Designing an antibody Fv against 7,8-dihydroneopterin aldolase

The target is 7,8-dihydroneopterin aldolase, a folate-synthesis enzyme, from Synechococcales. The site spans a short helix, neighbouring strands and loops, one of them rich in proline.

Target sequence: MSDRIVVRDLRLWAHVGVLEQERRLGQWFALDFWLAHDLQPAGCSDELADTLDYAEAVALIRELTASLRCQTLEHFSERVLDLLQQRYGAIPMGLELRKLAAPIPGFDGTVAVQRQRHGDASAAMGYRQDSPAS

Starting Fv: VH: QVQLQESGPGLVKPSETLSLTCAVSGHTITRDDLWGWIRQPPGRGLEWIGSIYVTGTTYTNPSLKSRATISVDTSKNQFSLKLNSVTAADTAVYYCARGYVAGKFIEYWGQGTLVTVSS VL: DIQLTQSPSFLSASVGDRVTIICRASQGIDGSLAWYQQKPGKAPKLLIYAASILYSGVPSRFSGSGSGTEFTLTISSLQPEDFATYYCQQGLKYPLTFGQGTKVEIK

This is the structural model for those sequences.
């Protein structure tokens, strides 16, 4: 499946880091993610029922972020992927999670993790069966 | 919970070295801490002097860079400021501080100590 | 160096008033701004960090907003203990810099 819904630059205030101050005070992260979805049905029908509710994905990720306390970007990213998979099923998906103000002396850049899930064979087969016959 | 206390001479003669120590209690200084010094001339605003990570990386205000040295003594749980060649313009209340590493703002301030530069 | 300019430098107000203080940066600092309160003879204390996040223990009548180059500290209903000098500070780039201060006095 090459069709995707893409959400870029979701800004998240999260309490994630190895340092106690980071977990207590928080900092800005930025998240890009994508979800595999056959876009032709919604493109043809103009019906909301034929697309993924990406507004709900954003809301769920913000809710997770508000309560999450952990040490690593990897764990944060795993929790986001788990959340998306619980909501949308085991479809192909991916993300890039960026820590915008990493506490590295003299470093003004960004630290990020890039993650991907390839989905289940049954979910991938479902995409093929939704080919345009209308 | 974290407490910071400045100590040092309250009076320093012109051209001499101002030397202050900050004692940290309620927290053991670690490699990931950001410590700093800020000063405030009487009736005036705040000026950042410099900051140090325990790993040795130091940032100093360019206006003071040639005169200011900041150091950490982890065995005494203290950090220090030395300011060389002082003048009356260096008269100020000096604050030690603990910063937040991801944002570079000051979470905890010491009580402040007045240092007067006078003959 | 990033210069911060506060407006007004001086403000006279009554208990119960809504107070607004503006901090302008000479270049964009994203949201890397903190606000401090200083009472006479005392050390400053942190009120707000990251432009809008209220520090633990600070009363909810304090709020911060803004991004980029213009930031606002608001006190929704001024209390007797709020008469003080307020400073903004940017943390994006060294050297760390403060605004010149805004003194809030009783009318």
């Amino acid at each position: 499946m090459s069709d995707r819904i893409v959400v870029r630059d979701l800004r998240l205030w999260a309490h994630v880091g190895v340092l106690e101050q980071e977990r207590r005070l928080g900092q800005w992260f930025a998240l890009d993610f994508w979800l595999a979805h056959d876009l032709q049905p919604a493109g043809c029908s103009d019906e909301l029922a034929d697309t993924l509710d990406y507004a709900e994905a954003v809301a769920l990720i913000r809710e997770l972020t508000a309560s999450l306390r952990c040490q690593t970007l990897e764990h944060f990213s795993e929790r986001v992927l788990d959340l998306l998979q619980q909501r949308y099923g085991a479809i192909p998906m991916g993300l890039e999670l960026r820590k915008l103000a990493a506490p590295i002396p003299g470093f003004d850049g960004t630290v990020a993790v890039q993650r991907q899930r390839h989905g289940d064979a049954s979910a991938a087969m479902g995409y093929r069966q939704d080919s345009p016959a209308s | 919970q974290v407490q910071l206390q400045e100590s040092g001479p309250g009076l320093v003669k012109p051209s001499e070295t101002l030397s202050l120590t900050c004692a940290v209690s309620g927290h053991t200084i670690t490699r990931d801490d950001l410590w700093g010094w800020i000063r405030q001339p009487p009736g005036r605003g705040l000026e950042w002097i410099g900051s140090i990570y325990v790993t040795g990386t130091t940032y100093t205000n360019p206006s003071l860079k040639s005169r200011a040295t900041i150091s950490v003594d982890t065995s005494k749980n203290q950090f220090s400021l030395k300011l060389n060649s002082v003048t009356a313009a260096d008269t100020a209340v000096y604050y030690c501080a603990r910063g937040y590493v991801a944002g570079k703002f000051i979470e905890y301030w010491g009580q402040g100590t007045l240092v007067t530069v006078s003959s | 160096d990033i210069q911060l300019t506060q407006s007004p430098s001086f403000l006279s107000a009554s208990v119960g008033d809504r107070v607004t203080i503006i901090c302008r940066a000479s270049q964009g600092i994203d949201g890397s701004l903190a606000w401090y309160q200083q009472k006479p003879g005392k050390a400053p204390k942190l009120l707000i960090y990251a432009a809008s996040i209220l520090y633990s223990g600070v009363p909810s009548r304090f709020s911060g907003s803004g991004s980029g180059t213009e930031f606002t500290l608001t006190i929704s209903s001024l209390q007797p203990e709020d008469f003080a000098t307020y400073y903004c500070q940017q943390g994006l780039k060294y050297p760390l810099t403060f605004g010149q201060g805004t003194k809030v006095e009783i009318k």

Numbering runs sequentially along each chain. Binder residues are marked heavy-chain or light-chain; all others are the target's. Every structure and outcome here comes from computer prediction, and nothing is measured. Each design is compared with the reference, the best so far.

1. Problem: Heavy-chain Thr57, in CDR-H2, rests on target Pro105. What is Thr57→Ile likely to do to binding? Solution: Likely nothing. Isoleucine keeps the same contact, suggesting that either branched side chain suits the proline. The starting Fv remains the reference.

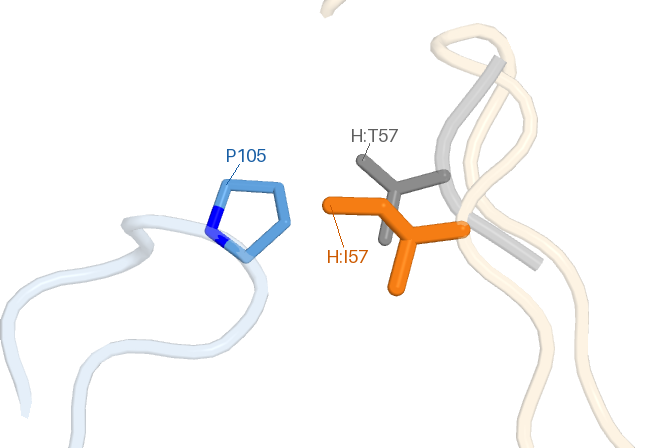
Heavy-chain Thr57→Ile beside Pro105, with the old side chain gray, the new one orange and target residues blue. These views use one predicted model apiece and draw its polar contacts as dashes; a bond that most other predictions lack is treated as absent in the text.

2. Problem: Light-chain Gly31, in CDR-L1, has no lasting target contact. What verdict would you give Gly31→Glu? Solution: Favourable; predicted binding goes up. Glutamate forms a salt bridge with target Arg11, and this added charge pairing probably explains the gain. This design becomes the reference.

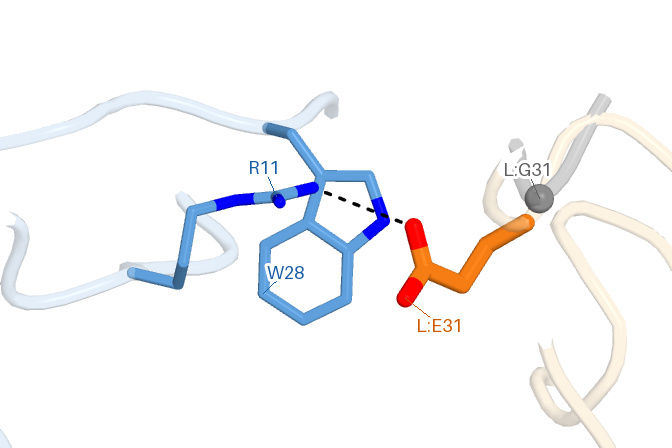
Light-chain Gly31→Glu with target Arg11 and Trp28.

3. Problem: Heavy-chain Tyr59→Gln and Tyr100→Phe accompany light-chain Tyr49→Lys and Ala50→Phe. The tyrosines hydrogen-bond to the target backbone at Gly106, Gly26 and Leu25, respectively. Heavy-chain Tyr100 also lies along the helix, and both light-chain residues touch Trp13. Before these go on the order sheet, do they hurt binding? Solution: Yes, predicted binding suffers greatly. The Fv cannot be placed reliably, so there are no new contacts to read. Removing the tyrosine hydroxyls may contribute, but no swap is isolated. The reference stays.

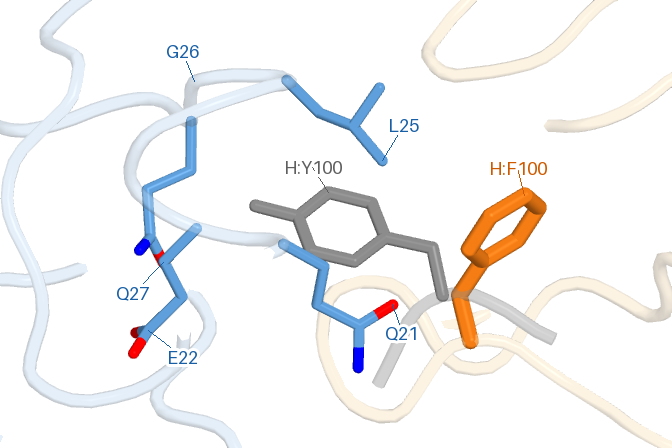
Heavy-chain Tyr100→Phe with target Gln21, Glu22, Leu25, Gly26 and Gln27.

4. Problem: Heavy-chain Arg98 touches Gln21 near the like-charged Arg24, and heavy-chain Val101 touches Pro103. Light-chain Tyr49 and Ala50 meet Trp13, with the tyrosine also bonding to Leu25. Characterise the outcome of heavy-chain Arg98→Asp and Val101→Asn with light-chain Tyr49→Phe and Ala50→Leu. Solution: Severely impaired binding is predicted. Heavy-chain Asp98 hydrogen-bonds to Gln21, heavy-chain Asn101 bonds to the Ala101 backbone, and light-chain Leu50 reaches Trp28. However, the Leu25 backbone bond, Pro103 packing and Arg11 salt bridge disappear, perhaps outweighing those additions. None is kept.

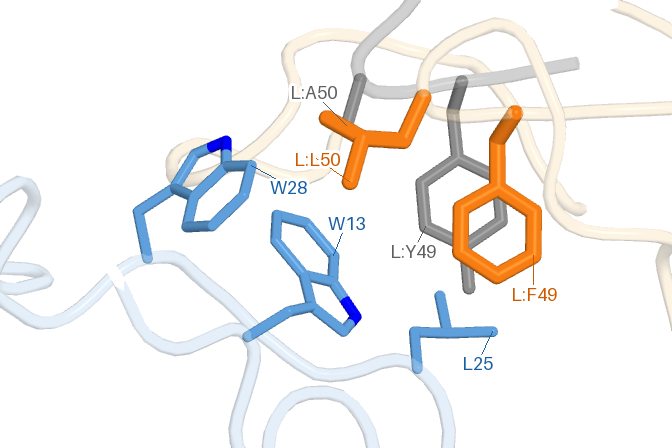
Light-chain Tyr49→Phe and Ala50→Leu with target Trp13, Leu25 and Trp28.

5. Problem: Light-chain Ser32, in CDR-L1, makes no consistent target contact. What is Ser32→Asn likely to do? Solution: Likely nothing. Asparagine finds no partner either, which probably explains the flat prediction. Serine stays.

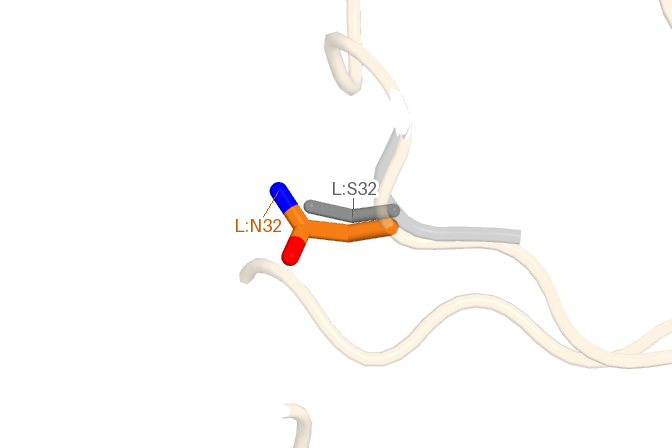
Light-chain Ser32→Asn, with no target residue near enough to draw.

6. Problem: On the heavy chain, Asp32 touches target Leu19, Thr57 touches target Pro105, Gly99 bonds through its backbone to target Gln21, and Val101 touches target Pro103. What is your verdict on Asp32→Tyr, Thr57→Ile, Gly99→Ile and Val101→Phe together? Solution: Favourable; modelled binding goes up. Heavy-chain Phe101 spreads across Leu19, Glu22, Ala102 and Pro103, heavy-chain Tyr32 adds Pro103, and heavy-chain Ile57 adds Gly106. Heavy-chain Ile99 has no stable contact, and the hydrogen bonds from heavy-chain Gly99, Tyr59 and Glu107 vanish. Broader nonpolar packing plausibly more than compensates, though no single swap can be credited. All four enter the new reference.

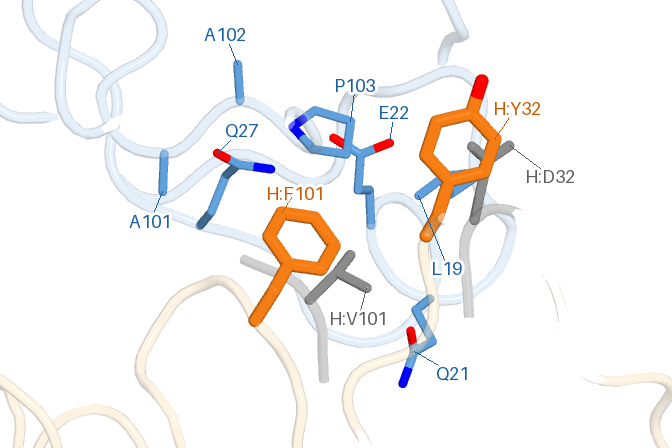
Heavy-chain Val101→Phe and Asp32→Tyr with target residues including Leu19, Glu22, Ala102 and Pro103.

7. Problem: Heavy-chain Tyr59 grazes Gly106, heavy-chain Tyr100 lines the helix, heavy-chain Phe101 covers the Leu19/Pro103 patch, and light-chain Glu31 pairs with Arg11. Would ordering heavy-chain Tyr59→Ser, Tyr100→Val and Phe101→Tyr with light-chain Glu31→Ser hurt binding? Solution: Yes, predicted binding suffers. Heavy-chain Tyr101 gains hydrogen bonds to Glu22 and the Ala101 backbone, but heavy-chain Val100 retains only Leu25 and the salt bridge to Arg11 is gone. Those losses may dominate. The reference stands.

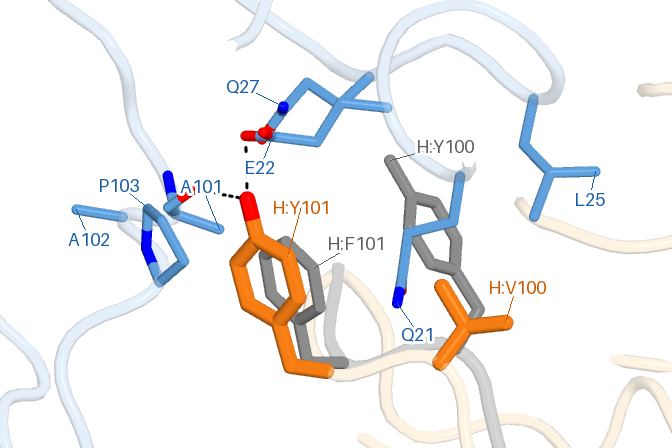
Heavy-chain Phe101→Tyr and Tyr100→Val with target residues including Glu22, Leu25, Ala101 and Pro103.

8. Problem: In CDR-H3, heavy-chain Tyr100 and Phe105 touch Leu25 while heavy-chain Phe101 covers Leu19 and Pro103. Light-chain Ile53 meets Trp13. Characterise heavy-chain Tyr100→Arg, Phe101→Gly and Phe105→His with light-chain Ile53→Leu. Solution: Impaired binding is predicted. The Fv sits differently, with heavy-chain Gly101 brushing Leu60 and Glu63 and the other new residues lacking firm contacts. Losing so much hydrophobic ring surface probably unseats it. These swaps are dropped.

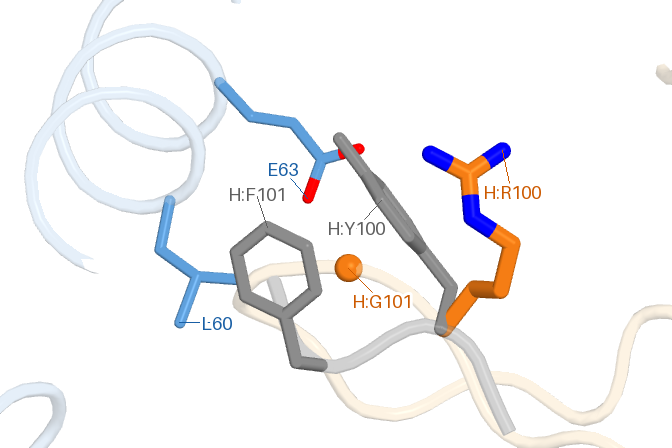
Heavy-chain Phe101→Gly and Tyr100→Arg with target Leu60 and Glu63, the old binder overlaid on the new pose.

9. Problem: Heavy-chain Tyr32, in CDR-H1, touches Leu19 and Pro103. What is the reversal Tyr32→Asp likely to do? Solution: Likely nothing. Aspartate keeps Leu19 and gives up Pro103, so this tyrosine seems unnecessary for the gain in design 6. The reference still keeps it.

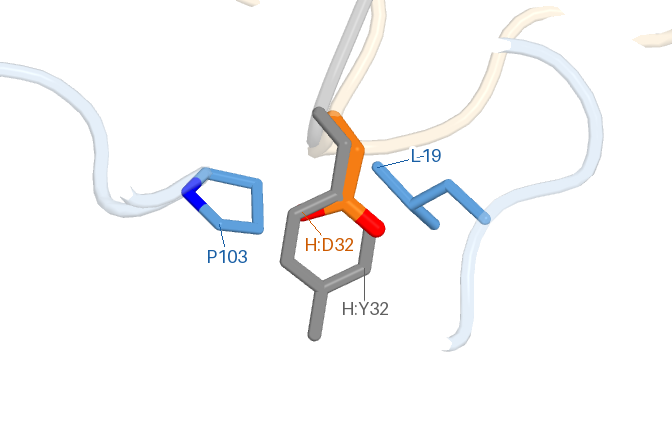
Heavy-chain Tyr32→Asp with target Leu19 and Pro103.

10. Problem: Heavy-chain Tyr53 rests on Pro105, which heavy-chain Thr55 skims. Heavy-chain Phe101 covers Leu19 and Pro103, and light-chain Tyr55 meets Leu25. What verdict fits heavy-chain Tyr53→Asn, Thr55→Ser and Phe101→Asn with light-chain Tyr55→Asp? Solution: Unfavourable; computed binding goes down. Heavy-chain Ser55 settles against Pro105, but each replacement for a ring only grazes the target. Small polar groups probably cover these nonpolar surfaces poorly. The reference is unchanged.

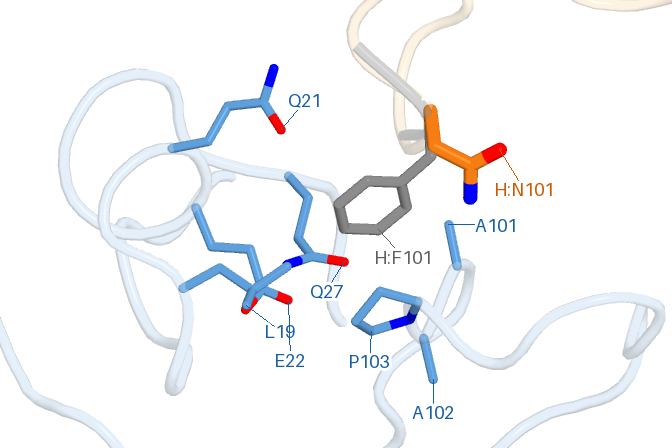
Heavy-chain Phe101→Asn with target residues including Leu19, Glu22, Ala102 and Pro103.

11. Problem: Heavy-chain Arg31 skims Pro105, heavy-chain Phe101 covers Leu19 and Pro103, heavy-chain Ala102 touches Gln27, and light-chain Ile53 touches Trp13. Before ordering heavy-chain Arg31→Ser, Phe101→Tyr and Ala102→Leu with light-chain Ile53→Lys, should we expect harm? Solution: Yes, predicted binding suffers. Heavy-chain Tyr101 hydrogen-bonds to Glu22 and Gln27, and heavy-chain Arg98 pairs with Glu20. Yet the Arg11 salt bridge breaks, heavy-chain Tyr32 leaves Leu19, and heavy-chain Phe105 leaves Leu25. The new bonds apparently fail to compensate, and the responsible swap is unclear. None carries forward.

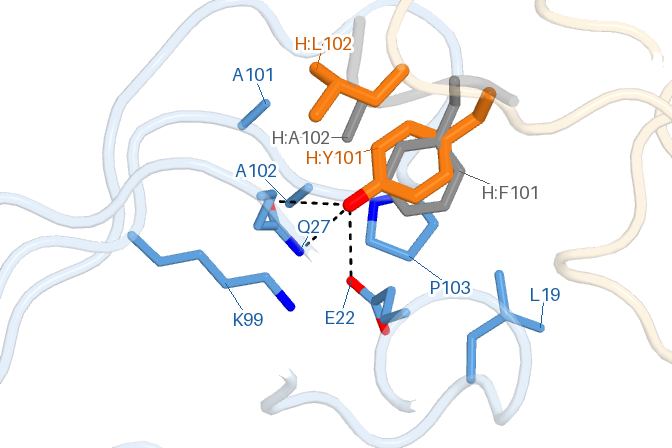
Heavy-chain Phe101→Tyr and Ala102→Leu with target residues including Leu19, Glu22, Gln27 and Pro103.

12. Problem: Heavy-chain Tyr100 lies against Gln21, Glu22 and Leu25 and hydrogen-bonds to the Gly26 backbone. Characterise Tyr100→Ile. Solution: Impaired binding is predicted. Isoleucine keeps Gln21 and Leu25 but loses Glu22 and the hydrogen bond, while heavy-chain Arg98 and Glu107 also lose packing. Hydrophobicity alone seems insufficient without tyrosine's reach and hydroxyl. Tyrosine stays.

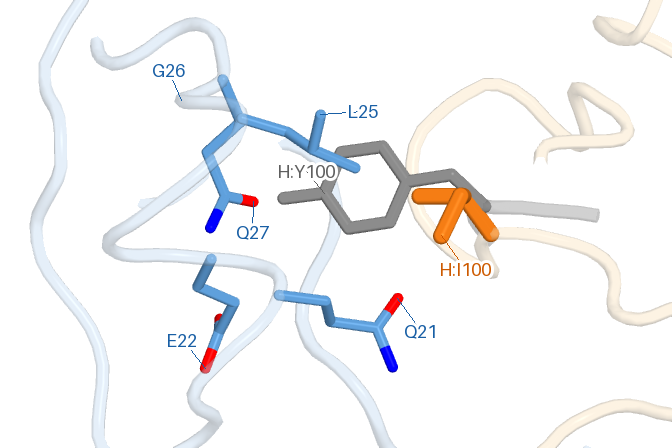
Heavy-chain Tyr100→Ile with target Gln21, Glu22, Leu25, Gly26 and Gln27.

13. Problem: Heavy-chain Tyr53, in CDR-H2, sits against Pro105. What is Tyr53→Gly likely to do? Solution: Likely diminish binding sharply. Glycine loses the contact, although heavy-chain Glu107 regains a hydrogen bond to Gln21. Aromatic rings pack well on proline, so that loss probably matters, and glycine may also loosen the loop. The swap is dropped.

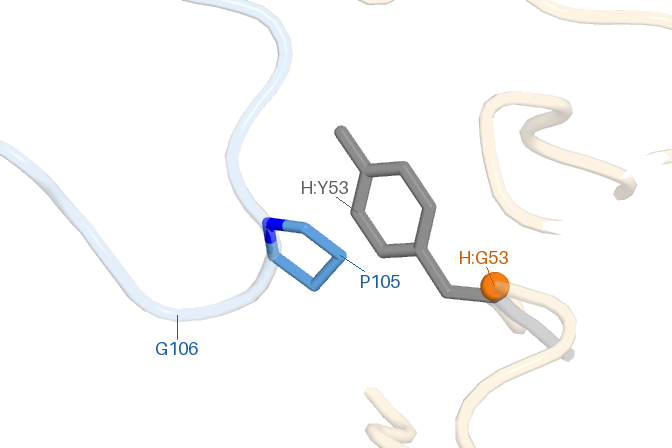
Heavy-chain Tyr53→Gly with target Pro105 and Gly106.

14. Problem: Heavy-chain Asp33 grazes Gln21, which heavy-chain Arg98 and Tyr100 both touch. Heavy-chain Tyr100 and light-chain Tyr49 bond to the Gly26 and Leu25 backbone, respectively. What is your verdict on heavy-chain Asp33→Ser, Arg98→Tyr and Tyr100→Asn with light-chain Tyr49→Phe? Solution: Strongly unfavourable; predicted binding plunges. Heavy-chain Tyr98 and Asn100 hydrogen-bond to Gln21, and light-chain Phe49 keeps its packing. Both backbone bonds and much helix packing vanish, a plausible joint cause. The reference holds.

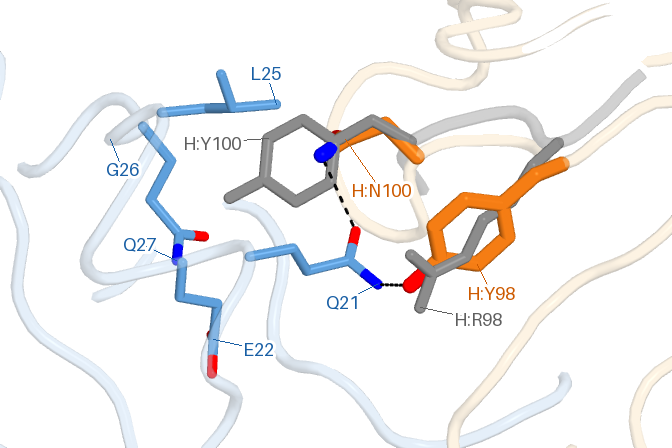
Heavy-chain Tyr100→Asn and Arg98→Tyr with target Gln21, Glu22, Leu25, Gly26 and Gln27.

15. Problem: Heavy-chain Asp33, in CDR-H1, lightly touches Gln21. Would putting Asp33→Tyr on the order sheet hurt binding? Solution: Yes, modelled binding suffers badly. Tyrosine presses on Gln21, but heavy-chain Arg98 loses that residue, heavy-chain Phe101 loses Leu19, and heavy-chain Glu107 loses its hold on Leu25. The bulky ring probably displaces CDR-H3. Aspartate stays.

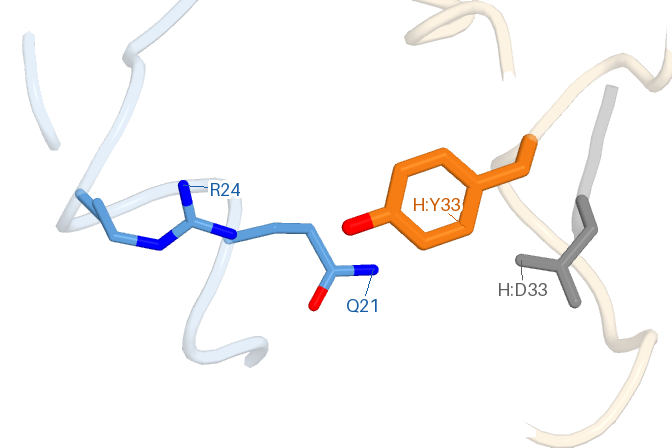
Heavy-chain Asp33→Tyr with target Gln21 and Arg24, the old binder overlaid on the new pose.

The best overall is design 6, combining light-chain Gly31→Glu with heavy-chain Asp32→Tyr, Thr57→Ile, Gly99→Ile and Val101→Phe. It is predicted to bind better than the starting Fv, with moderate confidence in its interface.

Final Fv: VH: QVQLQESGPGLVKPSETLSLTCAVSGHTITRYDLWGWIRQPPGRGLEWIGSIYVTGITYTNPSLKSRATISVDTSKNQFSLKLNSVTAADTAVYYCARIYFAGKFIEYWGQGTLVTVSS VL: DIQLTQSPSFLSASVGDRVTIICRASQGIDESLAWYQQKPGKAPKLLIYAASILYSGVPSRFSGSGSGTEFTLTISSLQPEDFATYYCQQGLKYPLTFGQGTKVEIK

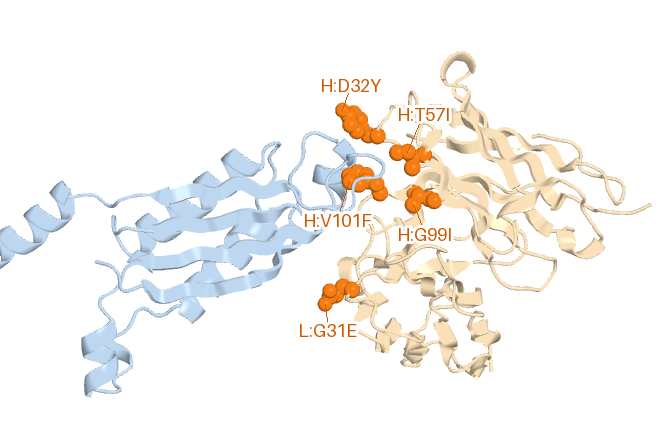
The final complex, with the target pale blue, the binder pale orange and side chains changed from the start as orange spheres.

What does this target want? The predictions favour aromatic cover for its nonpolar surfaces, with a few well-placed polar bonds. Single swaps support heavy-chain Tyr53 on Pro105, heavy-chain Tyr100 along the helix with its bond to Gly26, and acidic light-chain Glu31 opposite Arg11. Grouped swaps, less conclusively, favour heavy-chain Phe101 across Leu19 and Pro103, light-chain Tyr49 at Trp13 and the Leu25 backbone, and heavy-chain Phe105 and light-chain Tyr55 on Leu25. Heavy-chain Glu107 pairs with Arg24 but is never varied. Heavy-chain positions 32 and 57 and light-chain position 32 tolerate the alternatives tried. The predictions argue against a bulky ring at heavy-chain position 33, against shrinking the contacting aromatics, and against trading established packing for extra hydrogen bonds.